A cysteine from the heme-attachment motif typical of c-type cytochromes sat within the site studied here, on a cytochrome P460 domain-containing protein from Myxococcota. The starting design was a 71-residue minibinder, and each mutant was compared with the parent sequence, meaning the best design at that point. Nothing was measured: the structures were computed, and every statement about binding is a prediction drawn from a modelled interface.

Target sequence: MLAALAGMACSLAACSDDSNAEDEAGEASDGSETEDAGDEGVDAEAVVSEALGYATFVQVNASSEASQHGLADTVNIWVPQAHEAAFRAIDPADAETPVEPFPAGTLIVKEHLDAEAAPVGMTIMFKGPEGYDPEHGDWWWGNANIDGTIADQGAVDYCIACHTPRAHADWLFGLAPEDQS

Starting binder sequence: QFINLKDFDGKDPKDFRLFFKQFGFYFSLLRKYGKQIDDDDFDKDKYEKAKKEFEEHQKVFLKNGLGKNNI

Predicted structure:
């Protein structure tokens, strides 16, 4: 029965020295996806389809460099022209000054490159409608392959966790002036 | 799969992928147990462990994880 294969996820989550994490890991994944009731205000396939057109956006980084998460050898950051100035103004060194939130529909794409500088994937931030995820800036998060296949979407725990230090800056790190194009 | 934070230096992309999954996992536990604080069956030890692990991962990330091209 294919149901027996579902138990494999519990086993994989239990590789830690924390036995409670095994059960919680399964629930955390479900919890992230079941919180999609707020995610029902965001059409993930439509967002990814729009994000795949990122080459028409403004590339705001000076050169292909590593990102904070190391999920790719190098990345480029693409921001729609309408939001370019606001994004460029975000100061990664400012730990506390509030940034005015980006409006609903804002789409920001981090293009992932392989060792030959070929595009292989994207991590995506999309501003959902007001109230989509009010505790986390109403951001929808995506991790997709360059062919549009979605690996993770919505209120993605690992995306939000890493961005928590930037909650004051609309959850965005931004680029230092010397790293901008 | 889980990594030992003492061994994490941010140089290997495979270690970063495991780190972020682990960081997100403890964040999810912290949210789950945080919703239960007022319940009669609240497990304070699990909550405090999740909180400690989340905070340690955040410290490690801030120390080792910032690249140049961030969103």
């Amino acid at each position: 029965m294919l149901a027996a294969l579902a138990g494999m996820a519990c086993s994989l989550a239990a590789c830690s020295d924390d036995s409670n994490a095994e059960d919680e890991a399964g629930e955390a994944s479900d919890g992230s996806e079941t919180e999609d009731a707020g995610d029902e205000g965001v059409d993930a396939e439509a967002v990814v389809s729009e994000a795949l057109g990122y080459a028409t956006f403004v590339q705001v980084n000076a050169s292909s460099e590593a990102s904070q998460h190391g999920l790719a050898d190098t990345v480029n950051i693409w921001v729609p022209q309408a939001h370019e100035a606001a994004f460029r103004a975000i100061d990664p060194a400012d730990a506390e000054t509030p940034v005015e939130p980006f409006p609903a529909g804002t789409l920001i794409v981090k293009e992932h490159l392989d060792a030959e500088a070929a595009p292989v994937g994207m991590t995506i931030m999309f501003k959902g409608p007001e109230g989509y995820d009010p505790e986390h800036g109403d951001w929808w998060w995506g991790n997709a392959n360059i062919d549009g296949t979605i690996a993770d979407q919505g209120a993605v725990d690992y995306c939000i966790a890493c961005h928590t230090p930037r909650a004051h800056a609309d959850w965005l790190f931004g680029l230092a002036p010397e790293d901008q194009s | 799969q889980f990594i030992n934070l003492k061994d994490f230096d941010g140089k290997d992309p495979k270690d970063f992928r495991l780190f972020f999954k682990q960081f997100g996992f403890y964040f999810s536990l912290l949210r789950k147990y945080g919703k239960q604080i007022d319940d009669d069956d609240f497990d304070k030890d699990k909550y405090e462990k999740a909180k400690k692990e989340f905070e340690e991962h955040q410290k490690v990330f801030l120390k080792n994880g910032l690249g140049k091209n961030n969103i």

The first mutant was K35R/F61T. Binder Lys35, in helix 1, had no stable partner, while Phe61, in helix 2, lay against target Gln68, Cys162 and Phe173. The pair was predicted to diminish binding sharply, and the binder could no longer be placed reliably. Threonine was probably too small and polar to replace the ring, although Arg35 could not be cleared of blame.

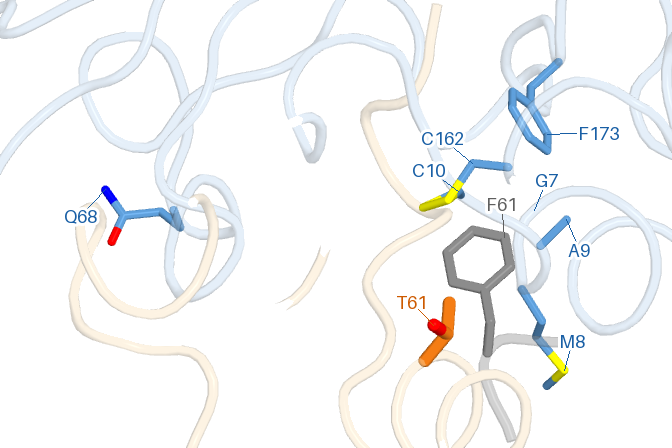
F61T near target Gln68, Cys162 and Phe173, with the old side chain gray, the new one orange and target residues blue. Each close-up shows one of several predicted models, with close polar atoms joined by dashes; the discussion ignores those that don't recur across predictions.

In Y26H/K49H/N70T, only one substitution involved an interface residue: Asn70, in the binder's C-terminal tail, hydrogen-bonded to the backbone of target Gln68 and rested against Gln68 and Phe173. The modelled interaction got weaker. No dependable pose emerged, so it remained a guess that the shorter, branched threonine had lost the reach of the asparagine amide.

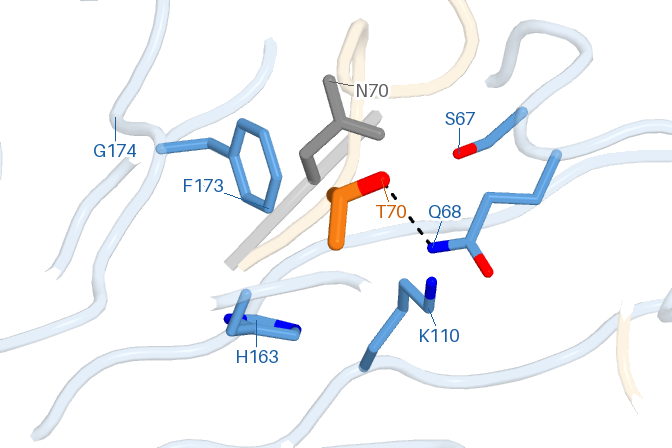
N70T beside target Gln68, Lys110 and Phe173.

F2Y/F16N/Y33D changed three of the binder's aromatic residues. Phe16, in helix 1, touched the target loop at His69 and Gly70, and the other two made no lasting contact. Predicted binding fell steeply, with no clear placement for the binder. Exchanging the ring at position 16 for a small amide was a plausible cause, though aspartate, a poor helix former, might also have unsettled helix 1 at position 33.

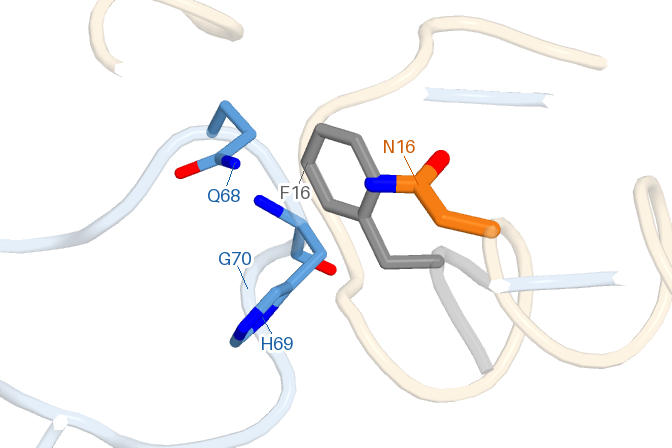
F16N, with the mutant laid onto the parent's pose, near target Gln68, His69 and Gly70.

The single substitution R31S replaced a helix 1 arginine that formed a salt bridge with target Asp157. It was predicted to diminish binding. Ser31 found no partner, and as the binder shifted, its Gln58 lost a hydrogen bond to target Thr164, among other changes. A long, positive side chain seemed to help hold this part of the helix against the target's acidic surface.

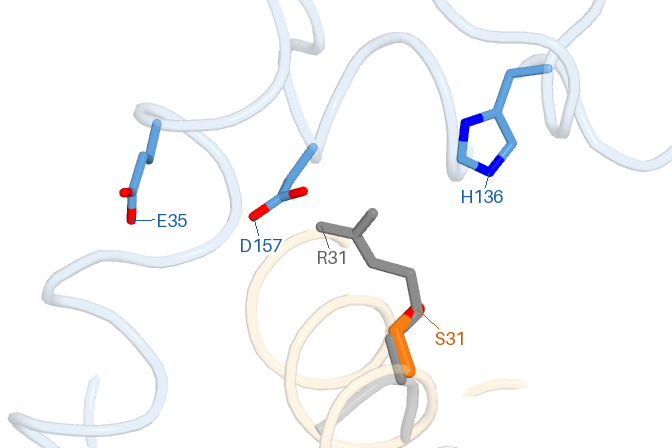
R31S with target His136 and Asp157.

Next came F20I/K21A, also in helix 1. Binder Phe20 had contacted target His69 and Cys162, whereas Lys21 had no regular partner. The modelled interaction got stronger, and this mutant became the parent sequence. In a shifted pose, Ile20 kept the Cys162 contact, Ala21 met target Ala9, and binder Asn70 gained a hydrogen bond to target Lys110. A more compact hydrophobic residue at position 20 may have let the binder settle better, but the two substitutions were not tested separately.

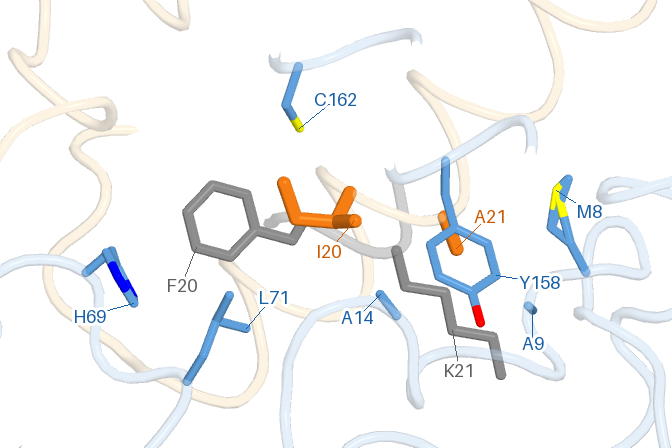
F20I/K21A among target Ala9, His69, Tyr158 and Cys162.

G24V/F25Y lay one turn further along the helix. Binder Gly24 only grazed target Met8, Asp157, Tyr158 and Ala161, and Phe25 leaned on target Ala28. A large loss of binding was predicted, and the complex had no well-defined arrangement. Glycine lets helices approach closely, so valine may have wedged the binder away from the target helix, although the added hydroxyl at position 25 could have contributed.

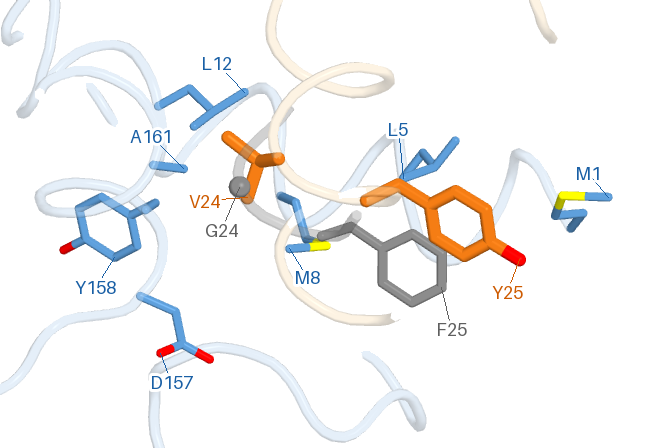
G24V/F25Y near target Met8, Asp157, Tyr158 and Ala161.

G24A/I71R combined a smaller substitution at that glycine with one at the binder's C-terminus. Ile71 nestled among target Ile77, Ile108, Lys110 and Met125, and shared a backbone hydrogen bond with Phe173. The modelled interaction became much weaker, leaving the pose uncertain. Arginine would suit that largely hydrophobic pocket poorly, particularly beside a lysine, but crowding by even a methyl group at position 24 was also possible.

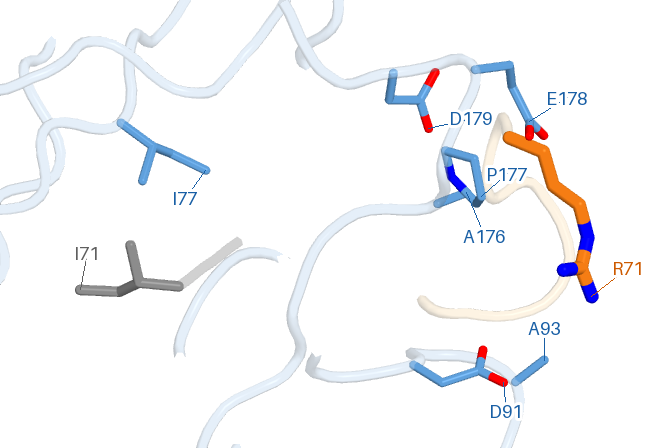
I71R, with the mutant laid onto the parent's pose, near target Ile77, Pro177 and Asp179.

N70H altered only the tail asparagine, which in the parent sequence hydrogen-bonded to target Lys110 and touched Phe173. Predicted binding was essentially unchanged, and the substitution was not kept. His70 preserved both contacts and added a hydrogen bond to target His69, while binder Arg17 and Ala21 lost contacts near the target's N-terminus. Histidine apparently filled the same polar role, with gains and losses roughly cancelling.

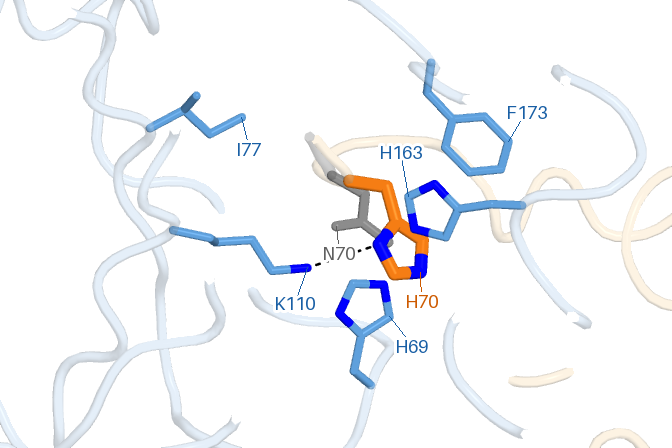
N70H with target His69, Lys110 and Phe173.

In L66H/N70Y, the same asparagine was replaced along with binder Leu66, a tail residue that just brushed target His69. Together they were predicted to diminish binding greatly, and no trustworthy pose was available to explain why. Since histidine had been tolerated at position 70, a ring as such was unlikely to be the problem. Tyrosine may have been too long, or His66 may have disturbed the tail.

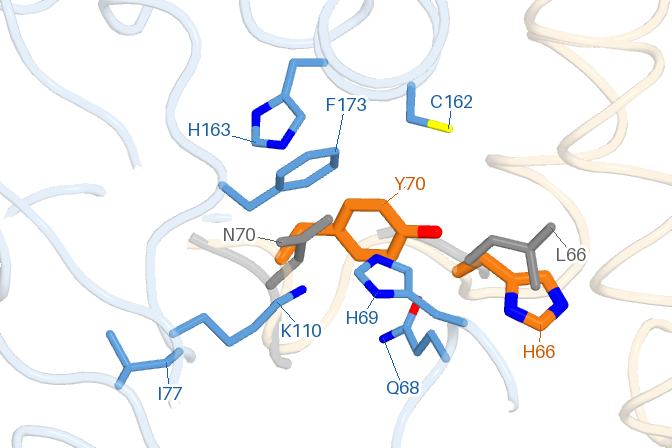
L66H/N70Y near target Gln68, His69, Lys110 and Phe173.

F16M/N69Y replaced binder Phe16, then lying against target His69 and Leu71, and Asn69, which hydrogen-bonded to the backbone of target Ala66. The result was a weaker modelled interaction. Met16 scarcely reached target Gln68, whereas Tyr69 spread across target Asn61, Glu65, Val75, Leu175 and Asp179. That broad new contact apparently did not make up for the lost aromatic packing, the lost hydrogen bond, or both.

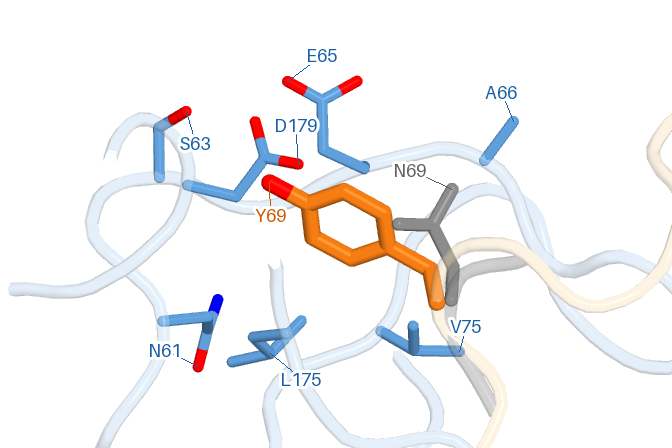
N69Y among target Asn61, Glu65, Val75, Leu175 and Asp179.

F27Y added a hydroxyl to a helix 1 ring that already sat against target His136, Asp157, Ile160, Ala161 and Thr164. This was predicted to boost binding greatly, and it was carried into the parent sequence. Tyr27 kept most of the packing and formed a hydrogen bond to His136, while a shift in pose brought binder Pro13 onto target Ala72. Tyrosine probably suited this patch because its ring covered the nonpolar face of the target helix while its hydroxyl engaged the adjoining histidine.

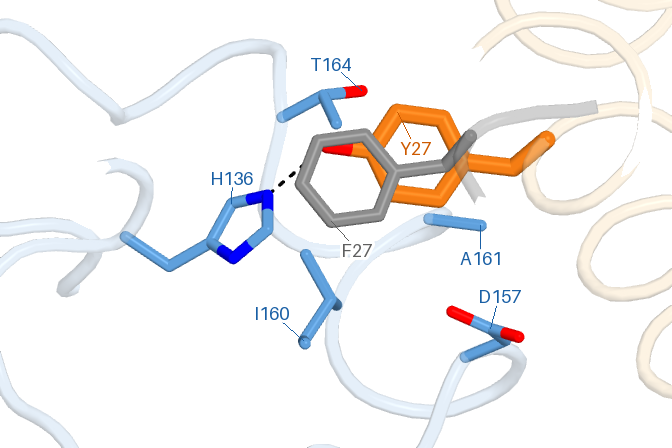
F27Y against target His136, Ile160, Ala161 and Thr164.

G65A put a methyl group at the start of the binder's tail, where Gly65 made only glancing contact with target Gln68. The modelled interaction got far weaker. Ala65 had no consistent partner, and the binder moved, losing the packing of its Phe16 and Leu66 against target His69 and of Tyr27 against target His136. Glycine can adopt backbone angles unfavourable to other residues, and that freedom may have allowed the helices and tail to dock together.

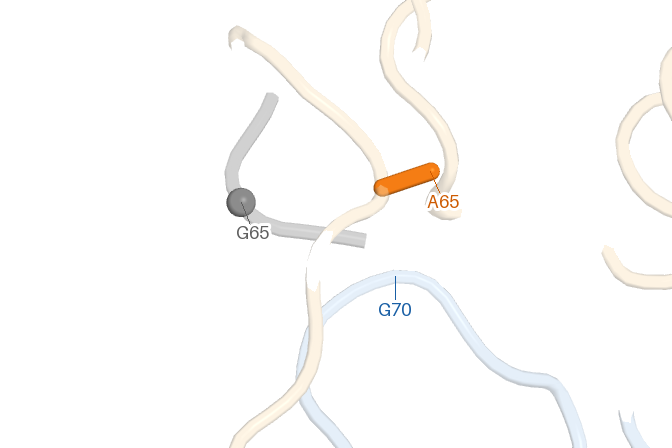
G65A, with the parent binder laid onto the mutant's pose, near target Gly70.

K35R/N69E changed binder Lys35, still without a partner, and Asn69, which now touched target Ser67. Binding was predicted to drop markedly. Arg35 stayed out of contact, the backbone of Glu69 hydrogen-bonded to target Lys110, and binder Pro13 left target Ala72. These contacts did not explain so large a loss. Repulsion from target Glu65 or Asp179 was conceivable, but Arg35 had now appeared in two poor mutants without being tested alone.

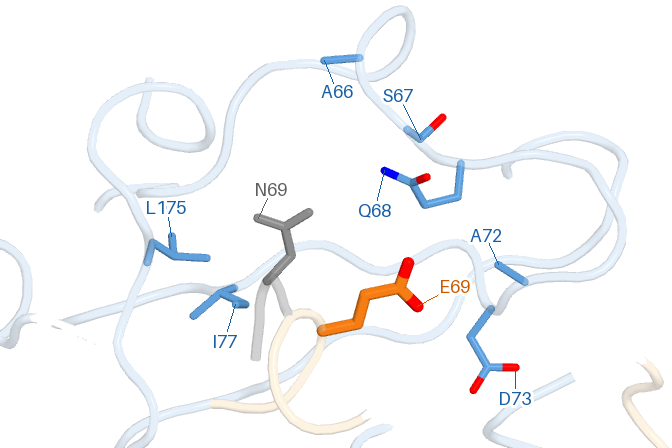
N69E near target Ala66, Ser67 and Gln68.

Q1E/Y27F altered the binder's free N-terminal glutamine and removed the hydroxyl from Tyr27, the hydrogen-bond partner of target His136. The modelled interaction weakened. Glu1 made no steady contact, and Phe27 still lay on target His136, Ile160 and Ala161, but without the hydrogen bond. Its loss was the likely cause, in agreement with the earlier F27Y result.

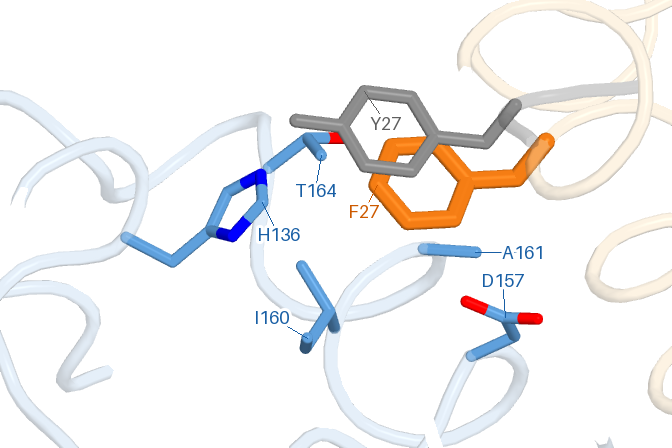
Y27F with target His136, Asp157, Ile160 and Ala161.

P13K/A21K/D45E involved both binder helices. Pro13 had rested on target Ala72 and Ala21 on target Met8 and Leu12, while Asp45 had no partner. The combination was predicted to boost binding and became the parent sequence. In the adjusted pose, Lys13 touched target Gly70 and formed a salt bridge with Asp73, and neither the restored Lys21 nor Glu45 held a contact. The new charge pair offered the simplest explanation, though no mutant isolated it.

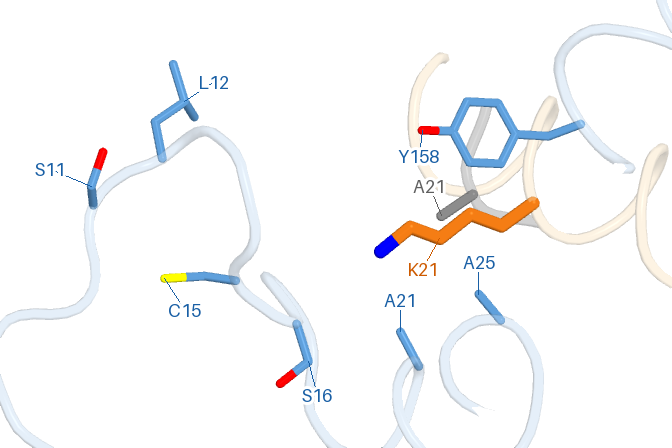
A21K near target Leu12, Cys15 and Tyr158.

K21V then exchanged that unengaged binder lysine for a small hydrophobic residue. The modelled interaction stayed about the same, so lysine was retained. Val21 only skimmed target Leu12 and Tyr158, suggesting a position on the rim of the interface where the choice of side chain mattered little.

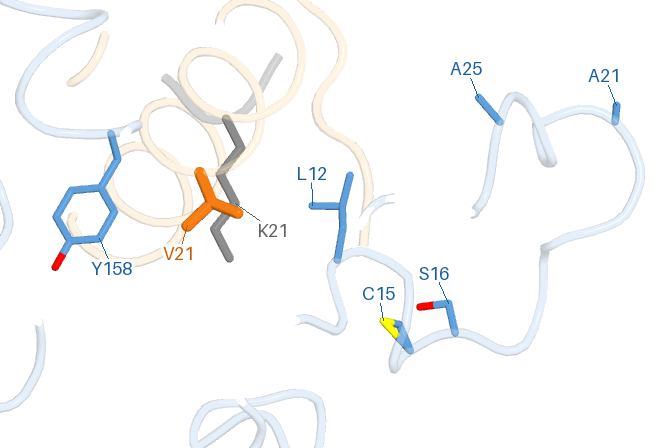
K21V beside target Leu12 and Tyr158.

Q1E was also tried alone, at a binder terminus that had no regular contact with the target. It made no appreciable difference to predicted binding and was not carried forward. Glu1 likewise found no partner, which supported attributing the earlier Q1E/Y27F loss to the missing hydroxyl.

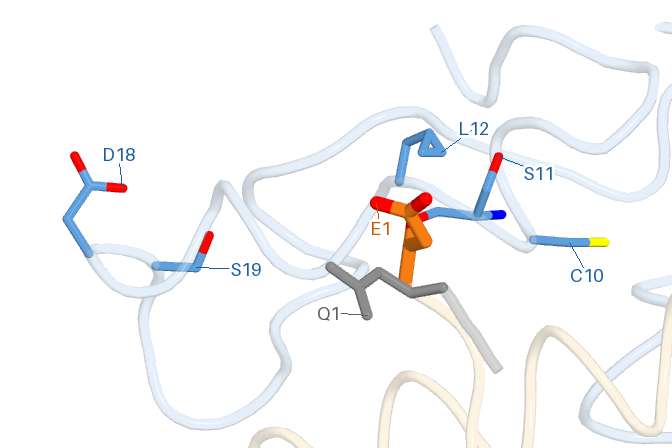
Q1E with target Cys10, Ser11 and Asp18.

N64D/I71E introduced two acidic residues. Binder Asn64, at the end of helix 2, lacked a stable contact, while Ile71 still occupied the target pocket formed by Ile77, Ile108, Lys110 and Met125. The pair was predicted to diminish binding severely. The binder took a different pose, with neither new residue engaged and the backbone hydrogen bond to target Phe173 gone. The cost of burying a charge probably kept the tail out of the pocket, which would also fit the mutant carrying I71R, although neither substitution was made alone.

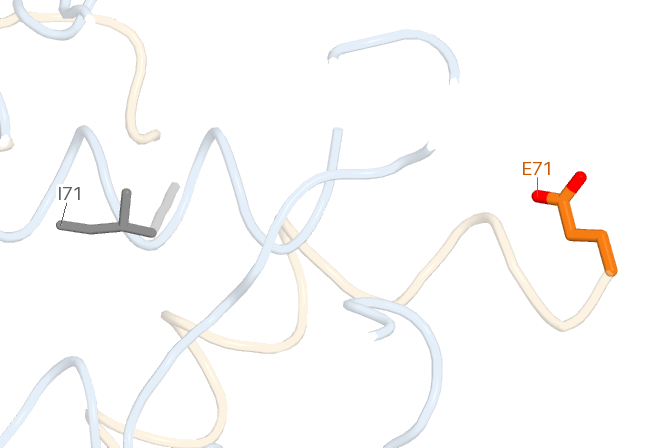
I71E, with the parent binder laid onto the mutant's pose and no target residue close enough to be drawn.

The best design overall was the one produced by P13K/A21K/D45E. Because position 21 had returned to lysine, it differed from the start by P13K/F20I/F27Y/D45E. Its modelled interaction was far stronger than that of the starting binder, and its interface was predicted with confidence.

Final binder sequence: QFINLKDFDGKDKKDFRLFIKQFGFYYSLLRKYGKQIDDDDFDKEKYEKAKKEFEEHQKVFLKNGLGKNNI

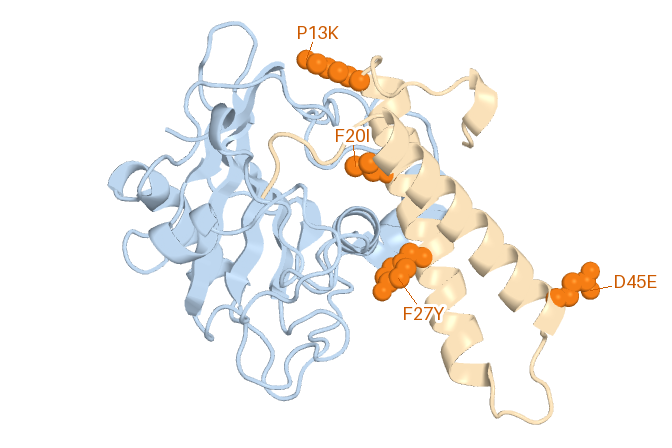
The whole final complex, with the target pale blue, the binder pale orange and the side chains that differ from the start as orange spheres.

Taken together, the predictions favored a binder with a hydrophobic helical face flanked by positive charges. On helix 1, Phe16 covered the target loop from His69 to Leu71, and Ile20 and Phe23 met the target helix around Cys162. Tyrosine at position 27, combining ring packing with a hydrogen bond to target His136, gave the clearest single gain. On either side, binder Lys13 paired with target Asp73, and Arg31 with Glu135 and Asp157. Helix 2 supplied Phe61 against target Cys162 and Phe173, with Phe54, Gln58 and Leu62 along Thr164 and Pro165.

In the binder's tail, the models favored glycine at 65, asparagine at 69, a modestly sized hydrogen-bonding residue such as asparagine or histidine at 70, and a hydrophobic Ile71 in the pocket on the target's strands. Positions 1 and 21 tolerated the changes tried. The predictions argued directly against shortening Arg31 to serine or replacing Gly65 with alanine. Less directly, because those substitutions came in combinations, they argued against removing the rings at 16 and 61, adding bulk at Gly24, or placing either charge at 71.